# Tuning an antibody Fv against a stress-response A/B barrel protein

The target, a stress-response A/B barrel domain-containing protein from Actinomycetes: MTVHMGMLTLVETSTLADRESIRDGLEALVGVVPGLEKADVHFDLGLKDGNAALVFAMTFDSEESWRGYGAHPAHVAVIQERIAPVLASKSFVQIDGPLA

The starting Fv: VH: DVQLQESGPSLVKPSQTLSLTCSVTGDSVSSGLWSWIRKFPGNRLEYMGYVFLEDIINYNPSLKSRISITRDTSKNQYYLDLNSVTTEDTATYYCANGFGTYWGQGTLVTVSA VL: DIVLTQSPATLSVTPGNSVSLSCRASQSVGNFLHWYQQKSHESPRLLIKYASRRVSGIPSRFRGRGRGTRFRLSINSVETEDFGMYFCQQLGGQPITFGGGTKLEIK

Co-folded model of the target and the binder:
């Protein structure tokens, strides 16, 4: 299993609704993107200034499935409509899974 | 608002390359998602492909290696090249922002000897 | 390819009555389905995104529903400007595909 994890830092004008929209979009990819088995999305608690706004972990059945994810139209739609308009910065990693 | 306008030849001979230009105002072609879609006689729509951001490209497999979508950021235009056309490529060609959020007016291209 | 089957092919309606258009996908597309309207001599116009999200400026008489493989577009109290072609589009699989369309015409 391959887990694609990321932390997204959003622009200061972003809202809770923007974070919820991103979460809902990422979760909707499960059962649509081949080999995507799980989407875990959690919002930062706000305990320290400068934290990312949210973290996600997308669990794929294989590295090959993860490689097909990048240009999949459903994933691209989530990026274009929900993430890109509010994104300030991002950091990603791919690790062996599962996490839990 | 984003505005798109197609331009190019209305008649192309079989075996030639169909080349179309989409001129964009109201947004930059260097960011976002830019599509080509065509409508055949009989109202059948086909999604041809898109470019997204700087390096993501997705082409319809039915067009295989015949299709190329490229951009010129200095002119704020993007292009369709469709190689080795046949009469079956006769259609109205649209450029579109996103997967169809905004559409150009469409241009009829006829492929005929 | 994911095939979108739209039915009926033609739907005749008297203005003021309501209609429901069907789009069925050959495989699940989740909620990644859009609806378009195309009137004669015009470009397509996006009506509904993600099965049920009406685009800004689209009248509330247009409603989308569905998930997975079965989707409907309802138009309550059809107006004369509503006649034309309606297409569904899926982005849940590759390639992106459209349905064959439903022609909405005056009875």
């Amino acid at each position: 299993m391959t887990v694609h994890m990321g932390m997204l830092t959003l622009v200061e004008t972003s809202t809770l609704a923007d974070r919820e929209s991103i979460r809902d979009g990422l979760e909707a990819l499960v059962g649509v993107v081949p080999g995507l088995e799980k989407a875990d999305v959690h919002f930062d608690l706000g305990l320290k200034d400068g934290n990312a706004a949210l973290v996600f972990a997308m669990t794929f059945d294989s590295e090959e499935s993860w490689r097909g994810y990048g240009a999949h139209p459903a994933h691209v739609a989530v990026i274009q409509e929900r993430i890109a308009p509010v994104l300030a910065s991002k950091s990603f990693v791919q690790i062996d899974g599962p996490l839990a | 608002d984003v505005q798109l306008q197609e331009s190019g030849p209305s008649l192309v001979k079989p075996s030639q390359t169909l080349s179309l230009t989409c001129s964009v105002t109201g947004d930059s072609v260097s960011s976002g998602l830019w599509s080509w879609i065509r409508k055949f006689p009989g109202n059948r729509l086909e999604y041809m492909g898109y470019v997204f951001l700087e390096d993501i490209i997705n082409y319809n497999p039915s067009l295989k290696s015949r299709i190329s979508i490229t951009r010129d950021t200095s002119k704020n235009q993007y292009y369709l090249d469709l190689n080795s056309v046949t009469t079956e490529d006769t259609a109205t060609y649209y450029c579109a922002n996103g997967f169809g959020t905004y559409w150009g007016q469409g241009t009829l291209v006829t492929v005929s000897a | 390819d994911i095939v979108l089957t739209q039915s009926p092919a033609t739907l005749s309606v008297t203005p003021g009555n309501s209609v429901s258009l069907s789009c069925r996908a050959s495989q699940s597309v989740g909620n990644f389905l859009h609806w378009y309207q195309q009137k004669s001599h015009e470009s397509p116009r996006l009506l509904i995104k993600y099965a049920s999200r009406r685009v800004s400026g689209i009248p509330s008489r247009f409603r989308g529903r569905g998930r997975g493989t079965r989707f409907r577009l309802s138009i309550n109290s059809v107006e004369t400007e509503d006649f034309g072609m309606y297409f569904c589009q899926q982005l849940g699989g590759q390639p992106i595909t459209f349905g064959g369309g439903t022609k909405l015409e005056i009875k």

The site covers two mostly helical stretches of the target, around Ala28–Val32 and Ala71–Arg82. The light chain reaches both, and the heavy chain faces the second. Numbering runs sequentially along each chain, without an antibody scheme.

Nothing here is measured: all structures and effects on binding are computed. Each design is built on and compared with the best one so far, which I call the template.

## The light-chain loops near target Pro73

The light Leu91→Ile change is predicted to be neutral for binding. Both versions of this CDR-L3 residue form a backbone-to-backbone hydrogen bond with target Ala74, which probably explains why the side chain matters little.

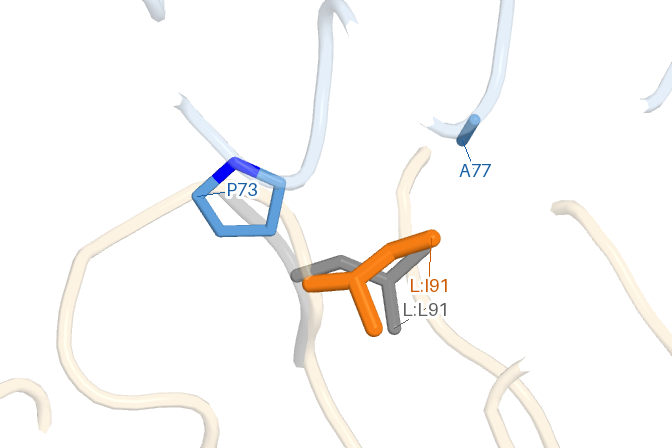
Light Leu91→Ile near target Pro73 and Ala77, with the old side chain gray, the new one orange and target residues blue. The close-ups each come from a single predicted structure, whose polar contacts are dashed; only those that persist from model to model count as bonds in the text.

The binder with light Leu91→Tyr should bind about as avidly as the template. The backbone bond survives, and the ring adds contact with target Pro73 and Ala77. There is room for an aromatic here but no evident reward, so leucine stays.

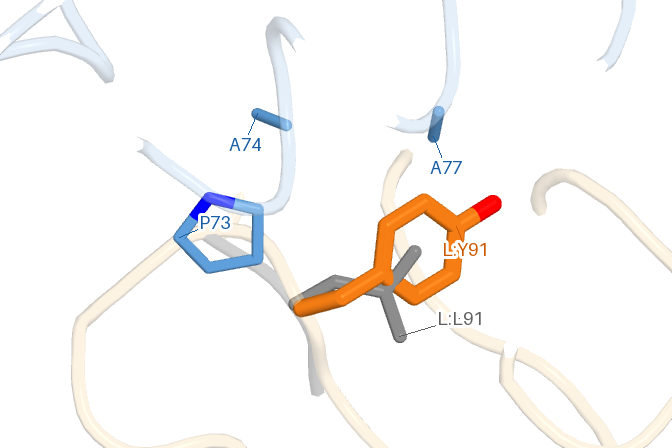
Light Leu91→Tyr with target Pro73, Ala74 and Ala77.

Against the target, light Val29→Pro makes for an essentially unchanged binder in the prediction. Either residue only grazes target Val32, and CDR-L1 apparently tolerates the stiffer backbone. Valine is kept.

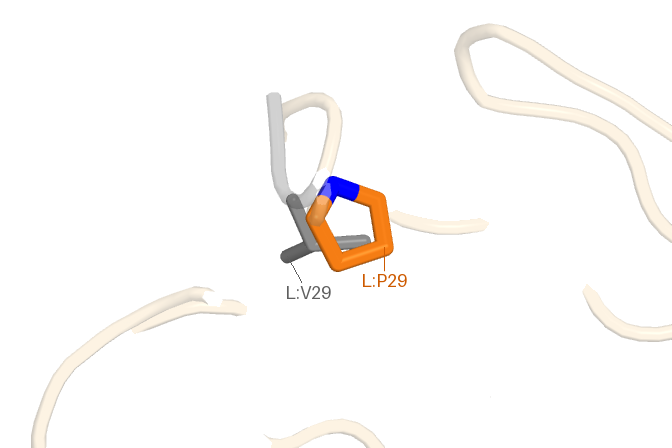
Light Val29→Pro, with no target residue near enough to draw.

For the light Gly92→Asn/Ile96→Leu variant, the interface is predicted to bind far worse. In the template, the Gly92 backbone hydrogen-bonds to target His72, and Ile96 rests against target Pro73. The variant cannot be placed reliably, so its contacts are unknown. CDR-L3 may need glycine's flexibility, but neither replacement can be blamed individually.

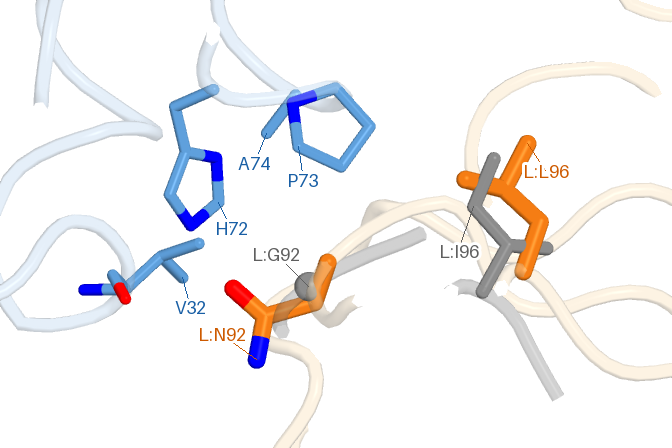
Light Gly92→Asn/Ile96→Leu with target Val32, His72, Pro73 and Ala74.

Light Gln94→Asn seems to help modelled binding. Glutamine lies against target His72 and Pro73, while asparagine keeps only Pro73. A lost contact doesn't explain a gain, though the shorter amide may sit more comfortably in the loop. This design becomes the template.

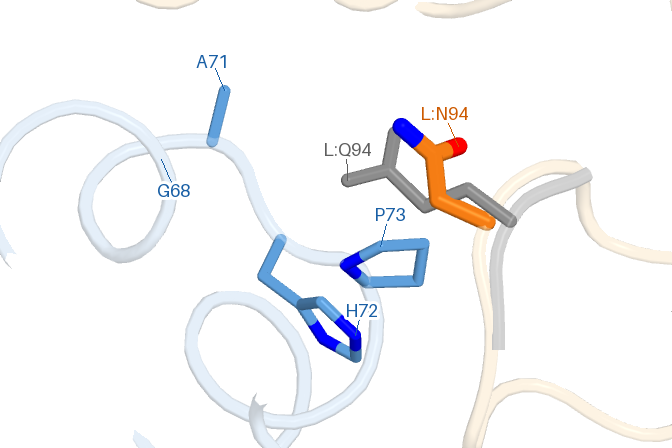
Light Gln94→Asn with target Gly68, Ala71, His72 and Pro73.

Light Asn94→Val is predicted to underperform that template. Valine still touches target Pro73, and light Leu91 now does too, so the contacts offer no clear cause. Taking the three residues together, I infer that position 94 prefers something short and polar. Asparagine stays.

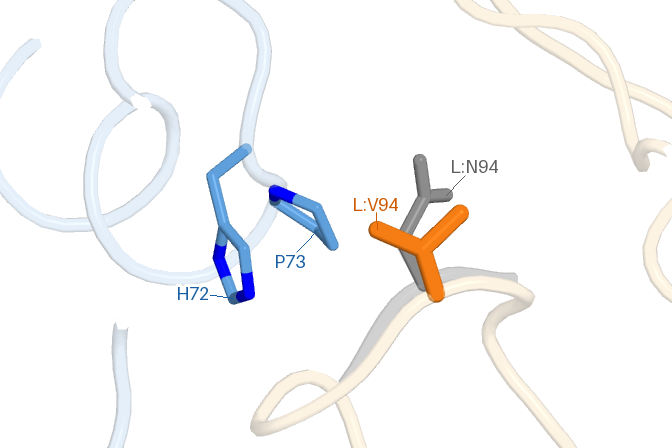
Light Asn94→Val with target His72 and Pro73.

## The area around target Gln80

The combined heavy Gly98→Asn/light Pro95→Ser change is predicted to help binding. In CDR-H3, glycine hardly reaches target Gln80, whereas asparagine hydrogen-bonds to it, a natural pairing of two amides. Light position 95 has no consistent target contact either way.

Elsewhere, light Tyr50 regains a hydrogen bond to target Glu81, while heavy Asn58 loses its bond to the target Ala71 backbone. Heavy Phe99 and light Asn94 also draw away from target Val76 and Pro73, respectively. The Gln80 bond is a plausible cause of the gain, but serine could contribute through loop shape. Both replacements enter the template.

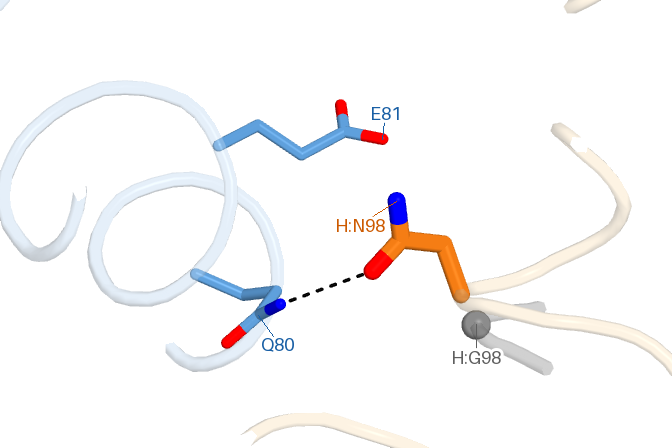
Heavy Gly98→Asn with target Gln80 and Glu81.

## CDR-L1 and the edges of the site

The binder with light Phe32→Tyr should bind less avidly than the template. Phenylalanine sits in a hydrophobic patch formed by target Ala28, Leu29, Val32, Ala74 and Val78. Tyrosine keeps those contacts and adds a hydrogen bond to the target Gly25 backbone. Presumably that bond doesn't repay the cost of stripping water from a hydroxyl in such greasy surroundings.

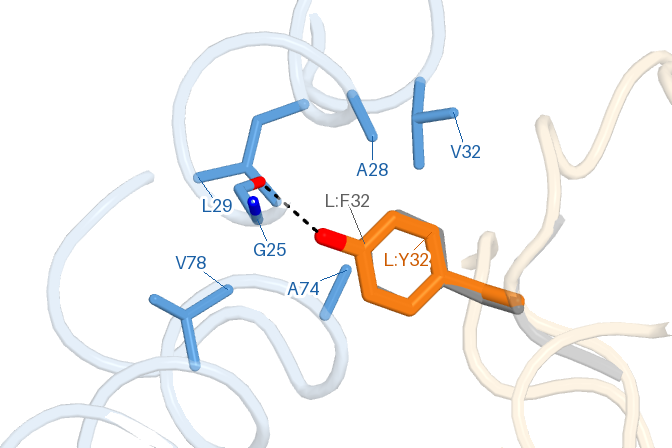
Light Phe32→Tyr with target Gly25, Ala28, Leu29, Val32, Ala74 and Val78.

Heavy Asn58→Leu makes for an unchanged binder, as far as the prediction can tell. This CDR-H2 asparagine now only skims target Ala71 and Pro73. Leucine settles against Pro73 without apparent benefit, so the template keeps asparagine.

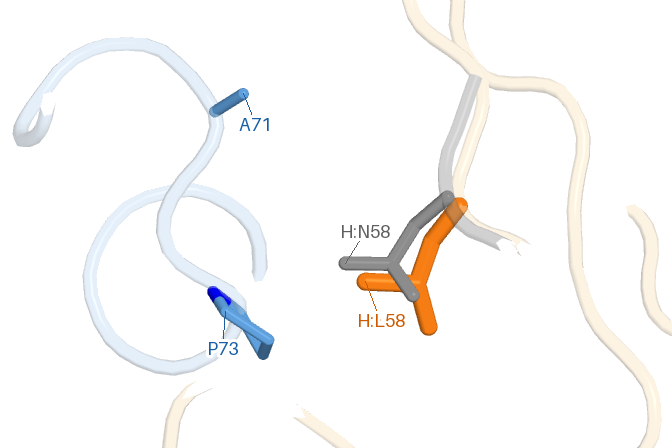
Heavy Asn58→Leu with target Ala71 and Pro73.

For the light Gly93→Trp variant, the modelled interface binds worse. Tryptophan, like glycine, makes only glancing contact with target His72 and Pro73. The contacts don't account for the drop, but a bulky residue may strain CDR-L3 while burying little of itself.

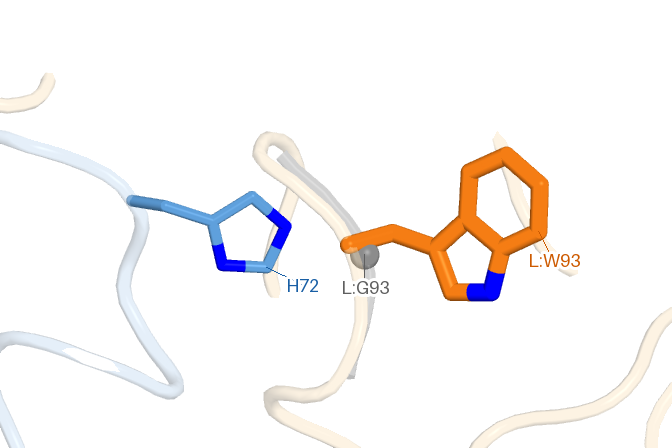
Light Gly93→Trp beside target His72.

Light Gly30→Thr seems to help predicted binding. Glycine just brushes target Val32. Threonine nestles against target Ala28 and Val32 and hydrogen-bonds to the Ala28 backbone. Its methyl and hydroxyl plausibly suit a spot that offers both nonpolar surface and a backbone partner. Light Tyr50 also gains contact with target Arg82, while light Gly92 loses its bond to target His72. Thr30 joins the template.

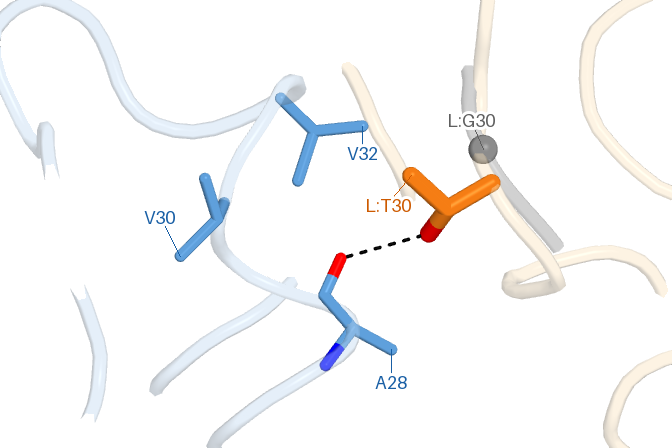
Light Gly30→Thr with target Ala28, Val30 and Val32.

## Along the target helix from Pro73 to Glu81

Heavy Phe99→Asp is predicted to underperform the template by a wide margin. The CDR-H3 ring covers target Ala77, while aspartate gives up that contact and brings a negative charge near target Glu81. Lost hydrophobic contact and repulsion probably both count. Light Thr30 and Tyr50 also loosen from target Ala28 and Arg82, respectively.

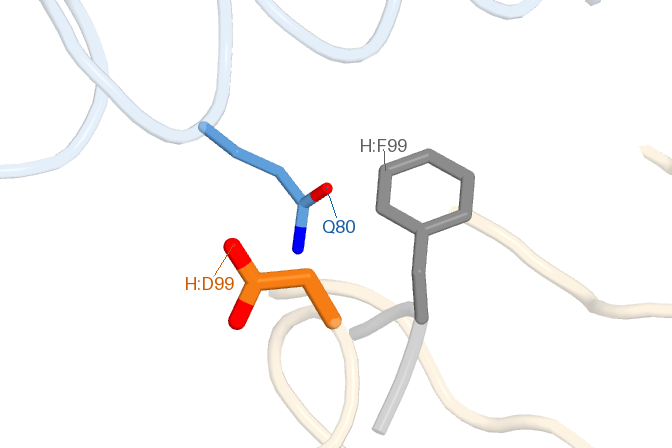
Heavy Phe99→Asp near target Gln80, with the old binder superimposed on the new pose.

The heavy Phe52→Ile/Thr101→Arg change is expected to hurt binding. Phe52 in CDR-H2 spans target Val76, Ile79 and Gln80, but isoleucine scarcely reaches Val76 and Gln80. Thr101 is marginally in touch with target Glu81, and arginine finds no lasting partner despite its complementary charge. The heavy Asn98 bond to target Gln80 and the light Lys49 salt bridge to target Glu81 both disappear. I suspect the missing ring, though the two replacements can't be separated.

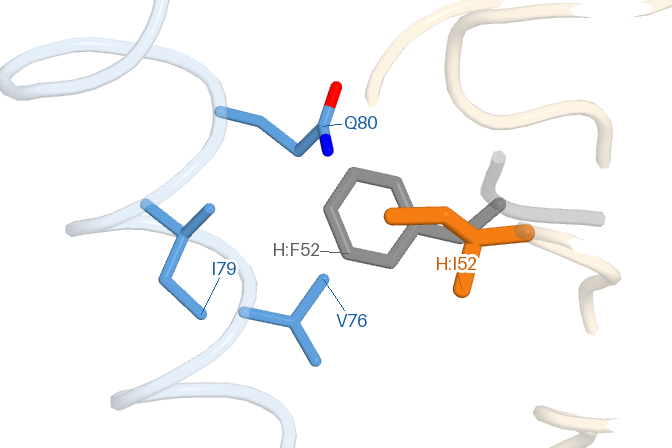
Heavy Phe52→Ile with target Val76, Ile79 and Gln80.

The binder with heavy Ile56→Lys should bind about as avidly as the template. Isoleucine leans on target Ala71, and lysine has no regular contact, while light Gly92 recovers its bond to target His72. The Ala71 contact looks dispensable, but with no gain isoleucine stays.

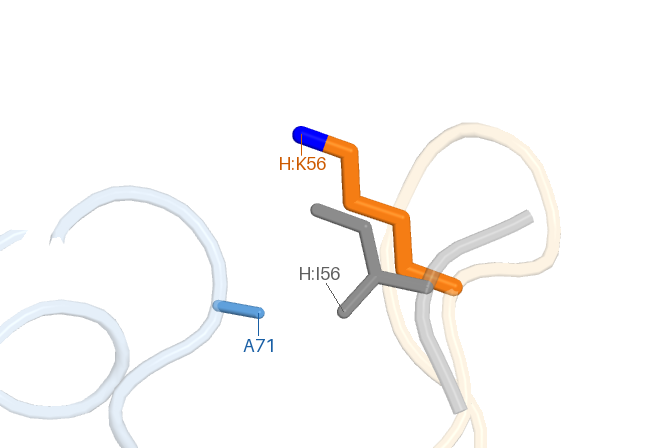
Heavy Ile56→Lys near target Ala71.

Light Ile96→Val makes for a binder of much the same predicted strength. One carbon shorter, valine retains only a faint touch on target Pro73. Close contact here appears optional, and the template is unchanged.

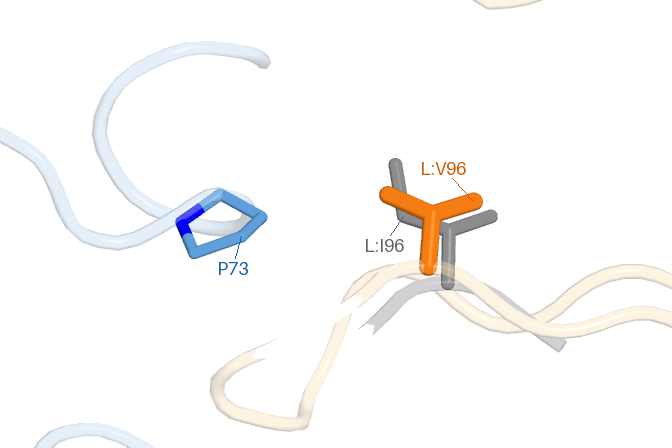
Light Ile96→Val near target Pro73.

For the heavy Asn58→Phe variant, the interface is computed to bind worse. The ring meets target Pro73, which asparagine hardly reaches, and light Asn94 gains a hydrogen bond to target His72. Those additions don't explain a loss. Since leucine is tolerated here, a rigid ring may simply be too bulky.

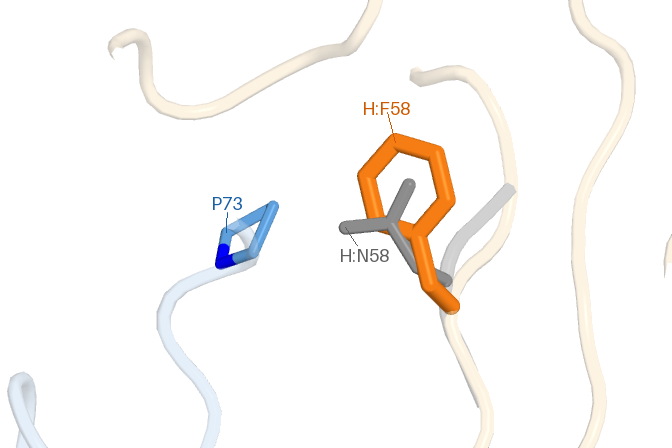
Heavy Asn58→Phe beside target Pro73.

Heavy Leu33→Phe/light Lys49→Glu seems to hurt predicted binding badly. In CDR-H1, phenylalanine keeps leucine's contact with target Gln80 and adds target Val76. However, heavy Tyr50 loses Val76 and heavy Phe52 loses Gln80, which suggests crowding. At light framework position 49, the salt bridge to target Glu81 becomes a meeting of like charges. The charge reversal is an obvious suspect, but either replacement could do harm.

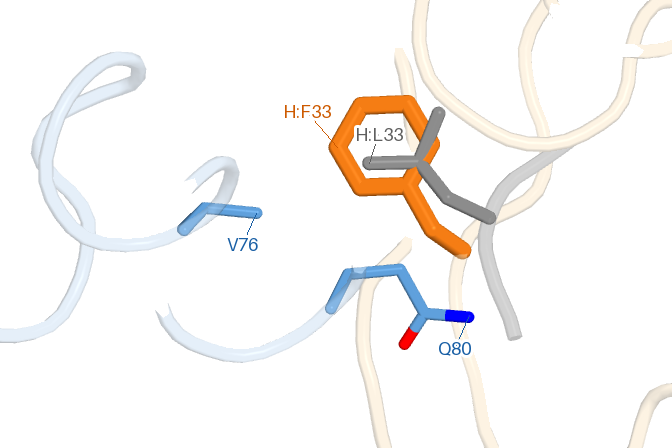
Heavy Leu33→Phe with target Val76 and Gln80.

Heavy Phe99→Met/light Gly92→Thr is predicted to fall far short of the template. Methionine reaches target Pro73 and Val76 as well as phenylalanine's partner, Ala77. Threonine touches target Val32 and makes the backbone bond to target His72, where glycine only skirts both.

Against these gains, light Thr30 loses its hold on target Ala28, hydrogen bond included, and heavy Leu33 moves from target Gln80 to Val76. The Fv may be sitting differently. Every design that alters heavy Phe99 or light Gly92 fares much worse, so either could be responsible.

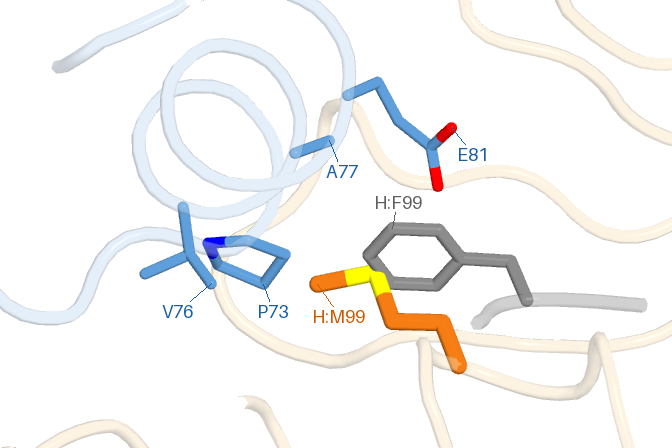
Heavy Phe99→Met with target Pro73, Val76, Ala77 and Glu81.

## What this target wants

The best design overall carries heavy Gly98→Asn and light Gly30→Thr/Gln94→Asn/Pro95→Ser. It is predicted to bind far better than the starting Fv, and its interface is modelled with confidence.

Its sequence: VH: DVQLQESGPSLVKPSQTLSLTCSVTGDSVSSGLWSWIRKFPGNRLEYMGYVFLEDIINYNPSLKSRISITRDTSKNQYYLDLNSVTTEDTATYYCANNFGTYWGQGTLVTVSA VL: DIVLTQSPATLSVTPGNSVSLSCRASQSVTNFLHWYQQKSHESPRLLIKYASRRVSGIPSRFRGRGRGTRFRLSINSVETEDFGMYFCQQLGGNSITFGGGTKLEIK

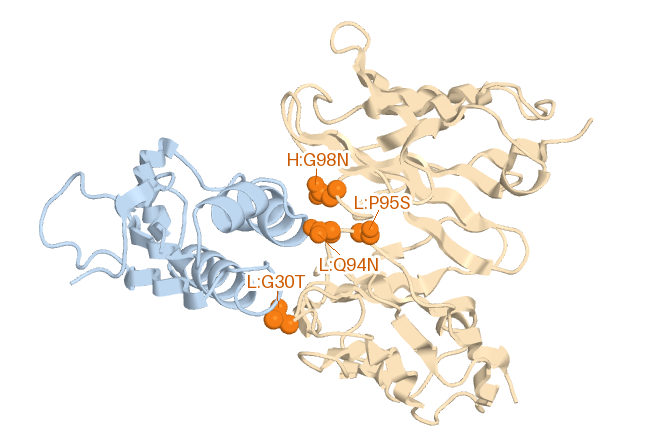
The whole final complex, with the target pale blue, the binder pale orange and side chains that differ from the start as orange spheres.

The predictions favor aromatic cover for the target's nonpolar surfaces: light Phe32 in the patch around Leu29 and Val78, heavy Phe99 over Ala77, and probably heavy Phe52 across Val76 and Ile79. Around these, they favor small polar side chains: light Thr30 at the target Ala28 backbone, light Asn94 in CDR-L3, and heavy Asn98 at target Gln80, the last assessed only together with light Ser95. Target Glu81 appears well served by light Lys49 and Tyr50.

Light position 91 bonds through its backbone and accepts varied hydrophobic side chains. Light 29 and 96 and heavy 56 also allow some latitude. The predictions argue against negative charge near target Glu81, a hydroxyl on the light Phe32 ring, an aromatic at heavy 58, and replacing light Gly93 or, less certainly, Gly92. Above all, they favor a side chain that suits its surroundings over one that merely adds contacts.